Engineer: A phenylalanine hangs from the very end of our target, a bacterial DUF4145 domain-containing protein, beside a leucine-rich helical surface.

The target reads: MWKASYAMLRLRFYDASLVLLRKLIETLIIELFEKHKEQDKIKDPKTQNFYFLSDLISCLLAETRSWSISRNAQKALPEIKKYGDLSAHNRRFNARKPDLDKLKSDIRIVIEELVHLTF

The starting minibinder reads: MREAVEELMRALERMGDVNPELVKEAKRILREIEGRKEALLFLIFAIYQILVVEIARLKSRFPGDKSAKRKIKRYKKQMKELEELAKKIES

Here is the predicted structure of the unmutated complex.
């Protein structure tokens, strides 16, 4: 209880900023698919709504060869997808400094690659 | 730390023409953090990435446009201010 409460407090402060980064990355992936006129691949066929981050990353990785996605981005994308999946499994993000530095590095790699591919 | 929060709030107010919904959310987060050093640094990181993307978008969509060039110059200046602010907070 005590350790879980402390971890939840630290997660709350970082979770809000992660929401900003998630929305930014989702927007970039959608723009990349729209650039290639492949946006139908990232929509739910019944609702026509765009997928959220976890499914968007899965669709993006499927285009690795078509769009020459860099090795670094191929490694970083699954790590970011894991953080998108954590809420579904009720797992907690550990906010220690090395974990945050790794996450920032993976996010930077993905954003730089998406910017390169989209713009 | 209070000074850094005020400085970042002023920077966010100058970004109102970027993604207004993201900027509004960033302001809300900033008030909630209340000067927690590492959380503030992480928010600065997120804002920095937003500016990186917006500069790239302007260059792609409006090549050679004078208005876009002025915005890019402003955003690059803001990125530099964010870098200096992060250094102050880390020191």
């Amino acid at each position: 209880m005590w350790k879980a409460s402390y971890a939840m407090l630290r997660l709350r402060f970082y979770d809000a900023s992660l929401v900003l980064l998630r929305k930014l990355i989702e927007t970039l992936i959608i723009e990349l698919f729209e650039k290639h006129k492949e946006q139908d691949k990232i929509k739910d066929p019944k609702t026509q709504n765009f997928y959220f981050l976890s499914d968007l990353i899965s669709c993006l990785l499927a285009e690795t060869r078509s769009w020459s996605i860099s090795r670094n981005a191929q490694k970083a994308l699954p790590e970011i997808k894991k953080y998108g999946d954590l809420s579904a499994h009720n797992r907690r993000f550990n906010a220690r400094k090395p974990d945050l530095d790794k996450l920032k590095s993976d996010i930077r790699i993905v954003i730089e690659e998406l910017v390169h591919l989209t713009f | 730390m209070r000074e850094a929060v005020e400085e970042l709030m002023r920077a966010l107010e100058r970004m109102g023409d970027v993604n207004p919904e993201l900027v509004k959310e960033a302001k809300r987060i900033l008030r909630e953090i209340e000067g927690r050093k590492e959380a503030l640094l992480f928010l600065i990181f997120a804002i920095y990435q937003i500016l990186v993307v917006e500069i790239a978008r302007l260059k792609s969509r409006f090549p050679g446009d004078k208005s876009a060039k002025r915005k890019i110059k402003r955003y690059k200046k803001q990125m530099k201010e964010l870098e200096e602010l992060a250094k102050k907070i880390e020191s």

How do they meet?

Analyst: The binder's third helix runs along the target from Phe13 and Tyr14, across Leu20, Leu21, Leu24 and Leu28, to that terminal Phe119. Its second helix lies alongside. Every structure and binding effect here is a calculated estimate that only experiment could confirm.

Engineer: The starting binder is our incumbent. What about mutating it with Glu38Leu, Phe45Gln and Arg57Asn?

Analyst: Predicted affinity decreases sharply. Gln45 hydrogen-bonds to the backbone of target Lys104 but gives up phenylalanine's contacts with target Leu21 and Ile107, while Asn57 loses the salt bridge to target Glu31. Leu38 shifts from target Tyr14 to Lys97. The hydrogen bond probably cannot repay those losses.

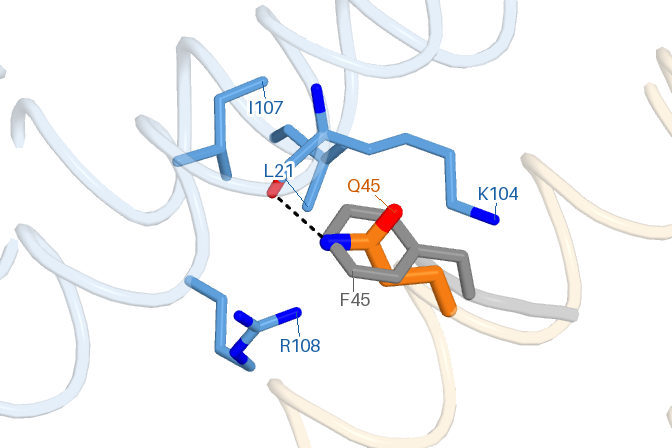
Phe45Gln near target Leu21, Lys104 and Ile107, with the old side chain gray, the new orange and target residues blue. Dashes in these pictures mark polar contacts in a single prediction; the text counts only contacts that most of the models share.

Engineer: And Ala46Asn, Ile50Trp and Ser60Ile?

Analyst: Predicted binding is weaker. Asn46 bonds to the backbone of target Ser17, Trp50 adds target Lys23, and Ile60 still meets target Phe119. However, a polar amide beside target Leu20 and Leu21 may be a poor fit.

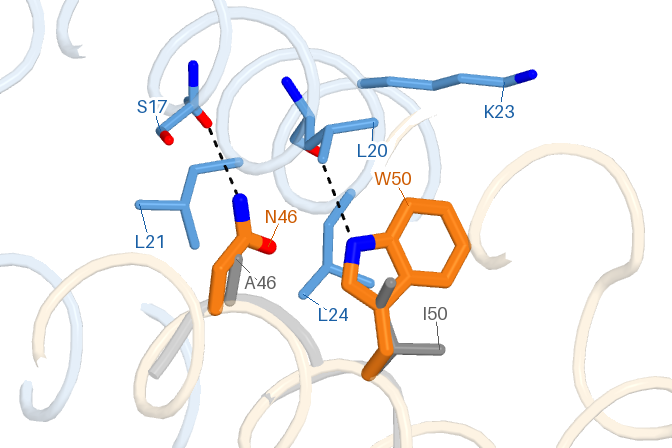
Ala46Asn and Ile50Trp with target Ser17, Leu20, Leu21, Lys23 and Leu24.

Engineer: What do Glu38Gly, Leu43Asp and Val53Ala do?

Analyst: They are predicted to destabilize the complex greatly. Ala53 no longer reaches target Leu24, and Gly38 only grazes target Tyr14. Asp43 hydrogen-bonds to target Ser17, but lost nonpolar contact and a helix-loosening glycine plausibly outweigh that.

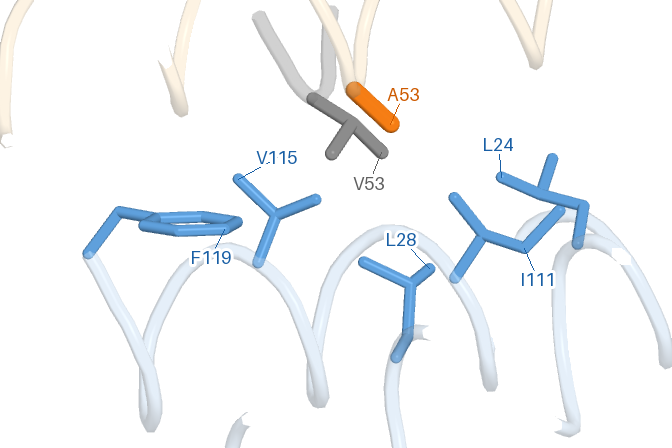
Val53Ala among target Leu24, Leu28 and Ile111.

Engineer: Suppose those positions take Glu38Gln, Leu43Phe and Val53Ile.

Analyst: Predicted affinity decreases. Ile53 adds target Ile111, while Gln38 and Phe43 make only glancing contact. Binder Leu22 and Glu25 lose their contacts, so extra bulk may be nudging the second helix away.

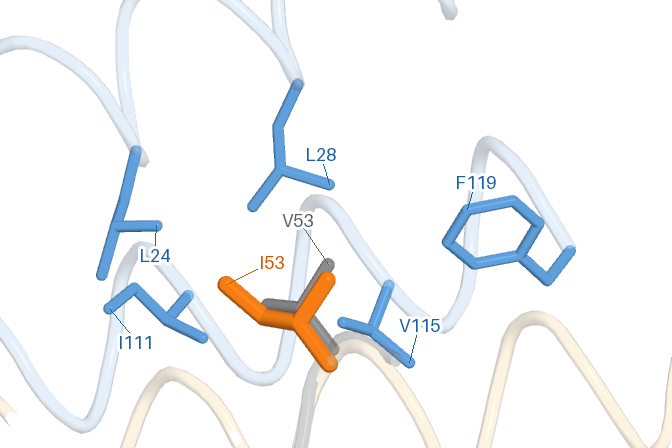
Val53Ile beside target Leu24, Leu28 and Ile111.

Engineer: How does a variant with Phe42Gln, Leu43Thr and Arg57Tyr fare?

Analyst: Its predicted binding is much weaker. Binder Phe42 nestles among target Tyr14, Ser17, Leu18, Leu21 and Lys104, a largely nonpolar pocket that glutamine scarcely engages. Thr43 stays peripheral, and Tyr57 cannot form the salt bridge to target Glu31.

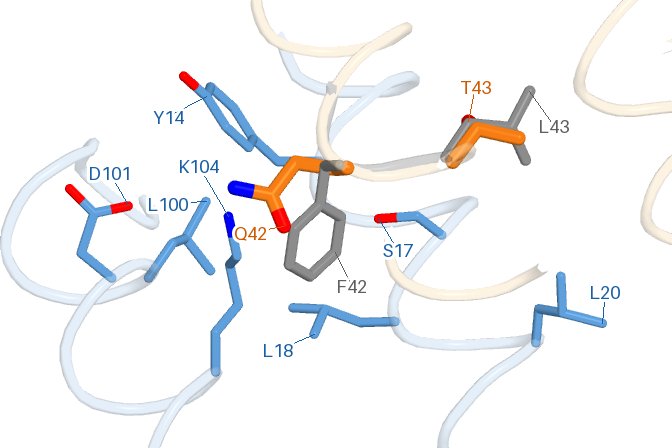
Phe42Gln and Leu43Thr near target Tyr14, Ser17, Leu18 and Lys104.

Engineer: What happens with Glu38Pro, Ala46Arg and Ala56Asn?

Analyst: Predicted affinity decreases steeply. No reliable binding arrangement emerges, so the new contacts are unknown. Proline can disrupt a helix, and both alanines face nonpolar target surface, where arginine or asparagine could be costly to bury.

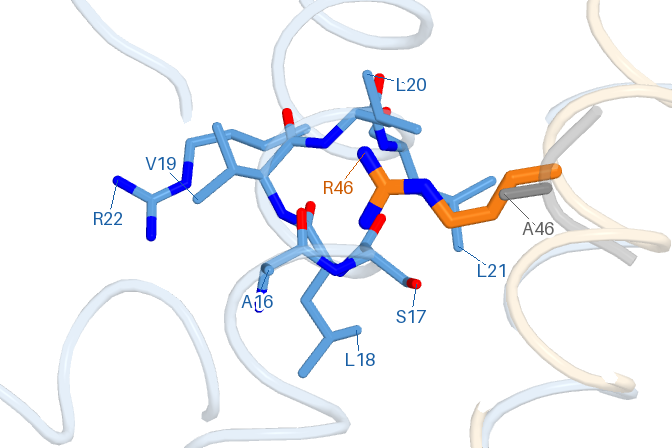
Ala46Arg, with the variant overlaid on the incumbent's pose, near target Ser17, Leu20 and Leu21.

Engineer: Take Ile29Phe, Ala39Tyr and Val53Phe.

Analyst: These are predicted to destabilize the complex. Phe29 keeps isoleucine's partners, Tyr39 adds target Tyr14, and Phe53 extends to target Thr27 and Phe119. Yet binder Glu25, Arg36 and Ile50 lose contacts, suggesting that the rings displace their neighbors.

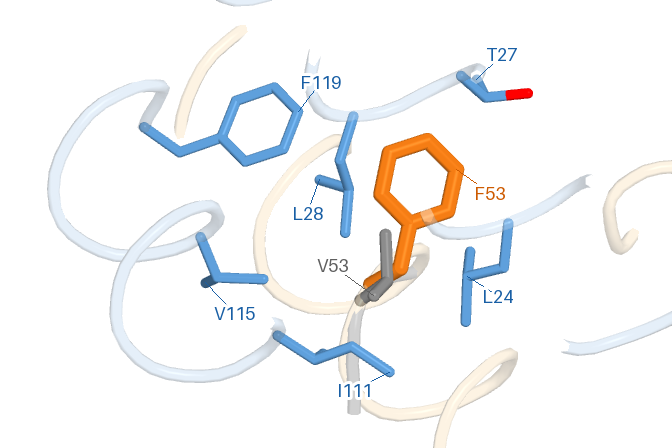
Val53Phe with target Leu24, Thr27, Leu28 and Phe119.

Engineer: And Ala26Val, Glu38Met and Val53Ile?

Analyst: Binding is predicted to be weaker. Val26 settles against target Leu20, Met38 adds target Lys97, and Ile53 again reaches target Ile111. Meanwhile binder Glu25 and Ile29 leave target Leu20, so contact seems to be traded rather than gained.

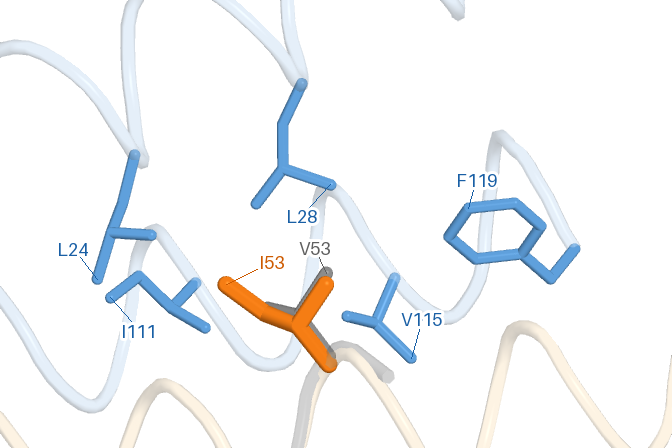
Val53Ile facing target Leu24, Leu28 and Ile111.

Engineer: What about Ile29Leu, Val53Phe and Arg57Trp?

Analyst: There is a large decrease in predicted affinity. Leu29 loses target Leu20, and Trp57 forfeits the salt bridge. Both new rings meet target Phe119, possibly crowding that end, and binder Ile50 comes off target Leu24.

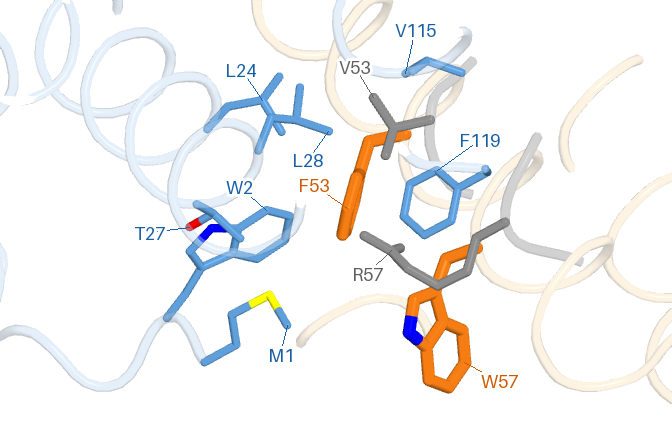
Val53Phe and Arg57Trp near target Leu24, Leu28 and Phe119.

Engineer: How about Phe42Tyr, Ala46Phe and Ala56Leu?

Analyst: The variant is predicted to destabilize the complex severely. Tyr42 loses target Leu18 and Leu21, and Leu56 loses target Phe119. Phe46 gains target Leu24, but binder Phe45, Gln49 and Ile50 all shed leucine contacts. A ring in alanine's place may wedge the helices apart.

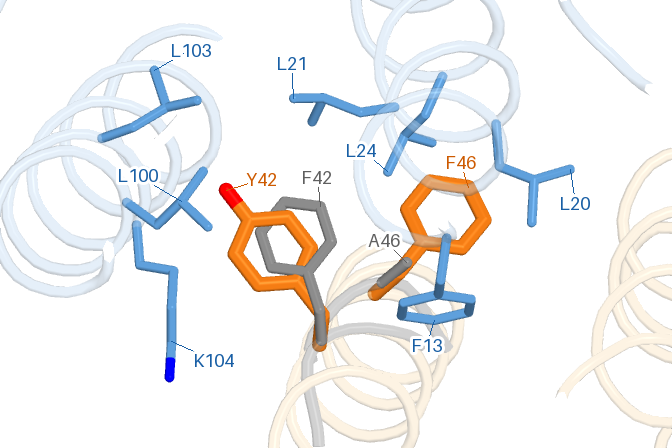
Phe42Tyr and Ala46Phe with target Leu20, Leu21, Leu24 and Lys104.

Engineer: What follows from Ile29Phe, Arg57Trp and Arg61Met?

Analyst: Predicted binding is weaker. Phe29 swaps target Leu20 for Asp15. Replacing both arginines removes the salt bridge and nearby positive charge facing target Glu31, which contacts gained elsewhere apparently do not offset.

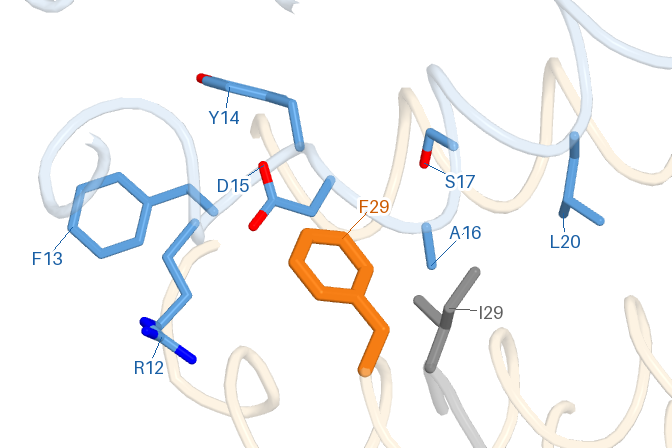
Ile29Phe beside target Asp15, Ala16 and Leu20.

Engineer: And Ile29Val, Ala39Tyr and Arg57Asn?

Analyst: Predicted affinity decreases. Tyr39 hydrogen-bonds to target Arg10 and rests against target Phe13 and Tyr14. But Val29 trades target Leu20 for Phe13, and Asn57 drops the salt bridge, so any benefit from tyrosine may be masked.

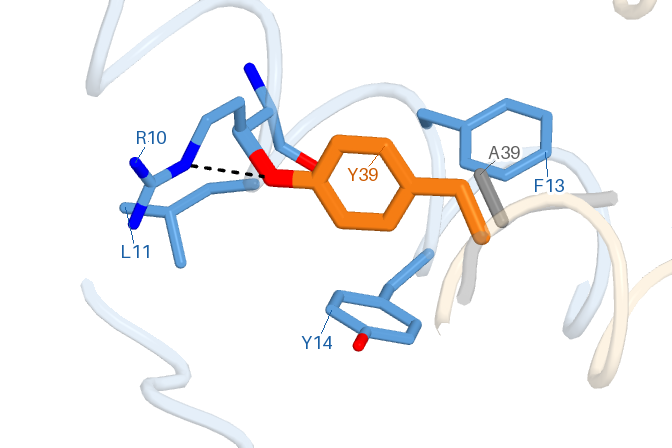
Ala39Tyr with target Arg10, Phe13 and Tyr14.

Engineer: Consider Glu25Ile, Glu32Asn and Val53Trp.

Analyst: Together they are predicted to destabilize the complex. Ile25 adds target Lys23, while Asn32 loses a faint contact with target Phe13. Trp53 spreads to target Thr27, Glu31 and Phe119, and binder Arg57 loses its salt bridge, perhaps because the large ring intrudes.

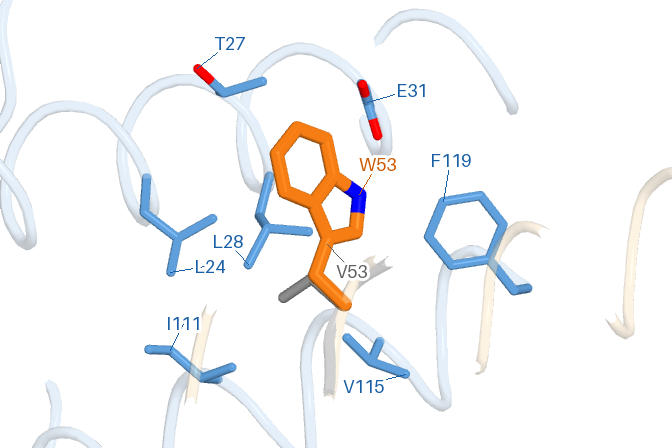
Val53Trp among target Leu24, Thr27, Leu28, Glu31 and Phe119.

Engineer: What about Ile33Val, Arg36Gln and Ala86Ser?

Analyst: Predicted binding is stronger, making this variant the incumbent. In the binder's loop, Val33 now meets target Phe13, and Gln36 moves from that ring to target Arg10. Removing a positive charge near an arginine could ease repulsion, though no mutation is isolated. Ser86, in the fourth helix, has no lasting target contact.

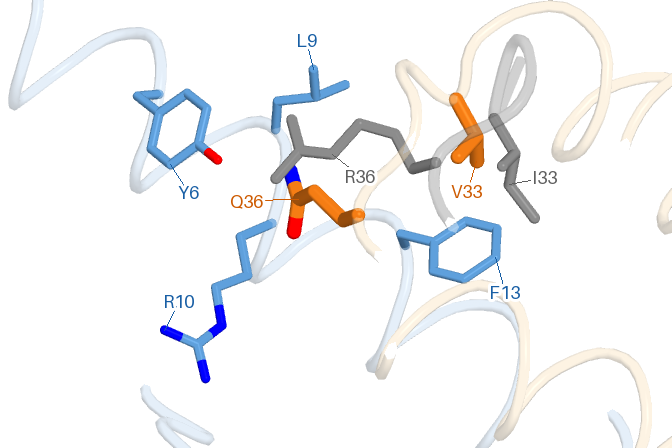
Arg36Gln and Ile33Val near target Tyr6, Leu9, Arg10 and Phe13.

Engineer: On that incumbent, what do Glu38Asp, Ala56Trp and Arg57Leu do?

Analyst: Predicted affinity decreases. Asp38 rests against target Lys97, and Trp56 retains alanine's partners, target Val115 and Phe119. Leu57 keeps the ring contact but cannot pair with target Glu31, the clearest loss.

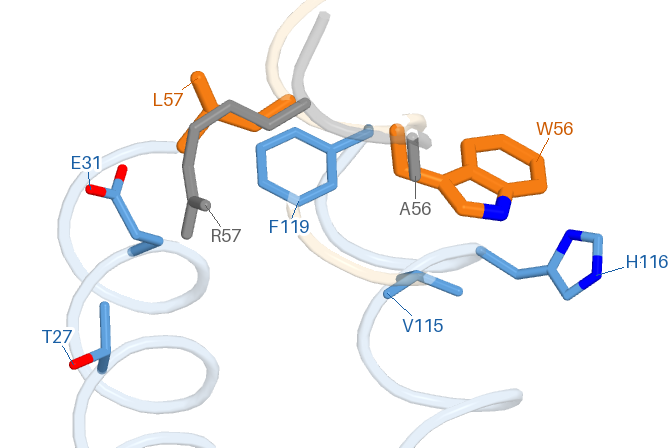
Ala56Trp and Arg57Leu with target Glu31, Val115 and Phe119.

Engineer: And Val33Leu, Arg57Val and Ser60Trp?

Analyst: Predicted binding is far weaker. Leu33 still meets target Phe13, and Val57 and Trp60 still meet target Phe119. The salt bridge disappears, although contacts alone do not explain so large a drop.

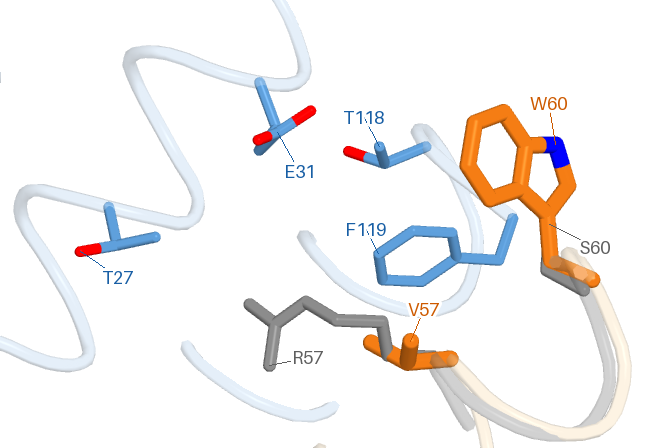
Arg57Val and Ser60Trp near target Glu31 and Phe119.

Engineer: How do Leu40Met, Leu43His and Ala56Val fare?

Analyst: Predicted affinity is essentially unchanged, and the incumbent stays. Met40 remains off the target, His43 hydrogen-bonds to target Ser17, and Val56 preserves alanine's contacts. These changes seem tolerated, unless their effects cancel.

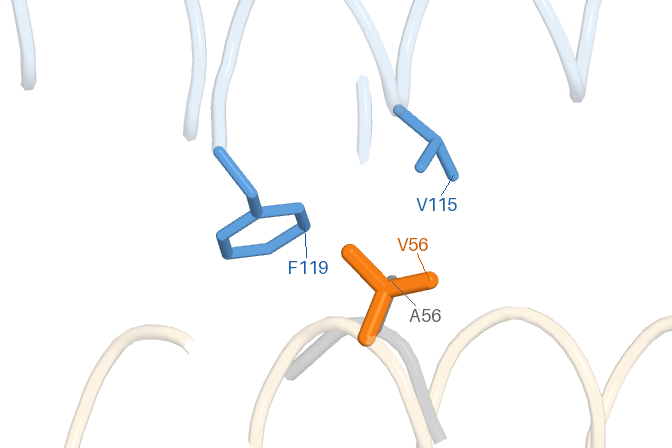
Ala56Val against target Val115 and Phe119.

Engineer: What about Ala26Ile, Glu32Asp and Val53Arg?

Analyst: They are predicted to destabilize the complex. Ile26 leans on target Leu20, but the shorter Asp32 loses the incumbent's salt bridge to target Arg12. Arg53 takes over target Glu31 from binder Arg57, seemingly just relocating a bridge while bringing charge beside leucines.

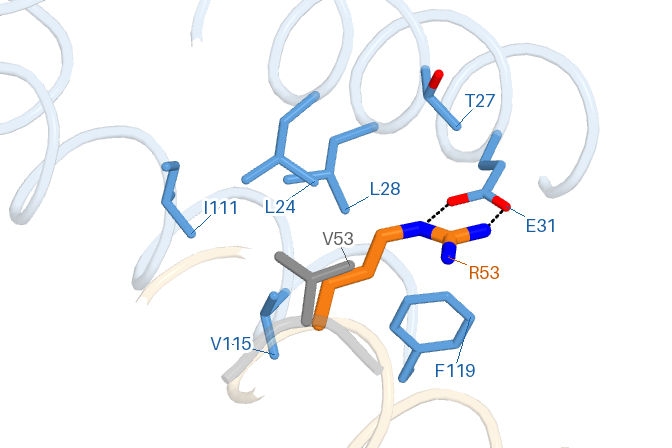
Val53Arg with target Leu24, Leu28 and Glu31.

Engineer: And Ala11Ile, Lys27Ile and Val33Ile?

Analyst: Predicted affinity increases greatly, so this becomes the incumbent. Ile33 keeps target Phe13, and neither Ile11 nor Ile27, in the first and second helices, steadily touches the target. Yet the first helix now engages: binder Val5 meets target Leu9, Met9 meets target Arg12, and Glu6 forms a salt bridge with that arginine. Binder Ile29 leaves target Ala16. The new isoleucines may reposition the helices, but that is an inference.

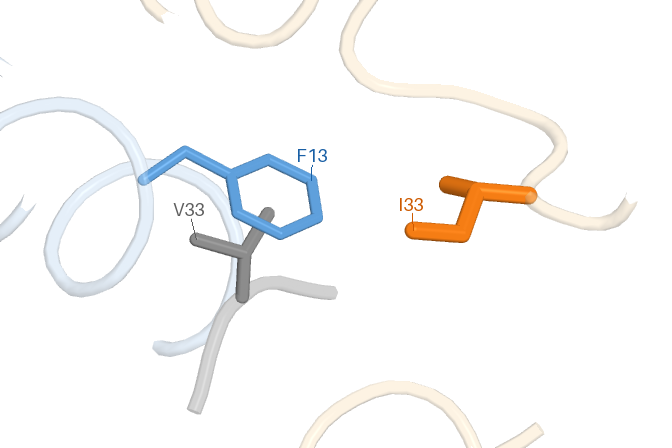
Val33Ile beside target Phe13, with the previous binder overlaid on the new pose.

Engineer: Which design is best overall?

Analyst: That incumbent, with much stronger predicted binding than the start and a confidently modelled interface. It carries Ala11Ile, Lys27Ile, Arg36Gln and Ala86Ser, with position 33 back at isoleucine.

Its sequence is: MREAVEELMRILERMGDVNPELVKEAIRILREIEGQKEALLFLIFAIYQILVVEIARLKSRFPGDKSAKRKIKRYKKQMKELEELSKKIES

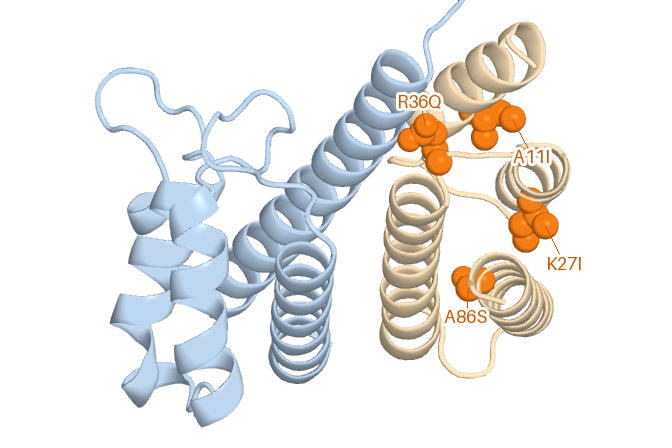
The whole final complex, target pale blue and binder pale orange, with side chains that differ from the start as orange spheres.

Engineer: So what does this target want?

Analyst: Mutations come in groups, so individual preferences are tentative. The predictions favor a snug, largely nonpolar third helix: binder Phe42 and Phe45 around target Leu21 and Lys104, small Ala46, and aliphatic Ile50 and Val53 against the leucines. Near target Phe119, they favor alanine or valine at binder position 56, and Arg57 with Arg61 to pair with target Glu31.

At the other end, they favor nonpolar binder residues around target Phe13, including Val5, Met9, Ile33 and Ala39, with neutral Gln36 near target Arg10 and acidic Glu6 facing target Arg12. Positions outside the interface deserve attention too. The predictions argue against polar replacements for the binder's central phenylalanines, enlarging position 46, resizing Val53, or surrendering Arg57's charge for extra nonpolar bulk.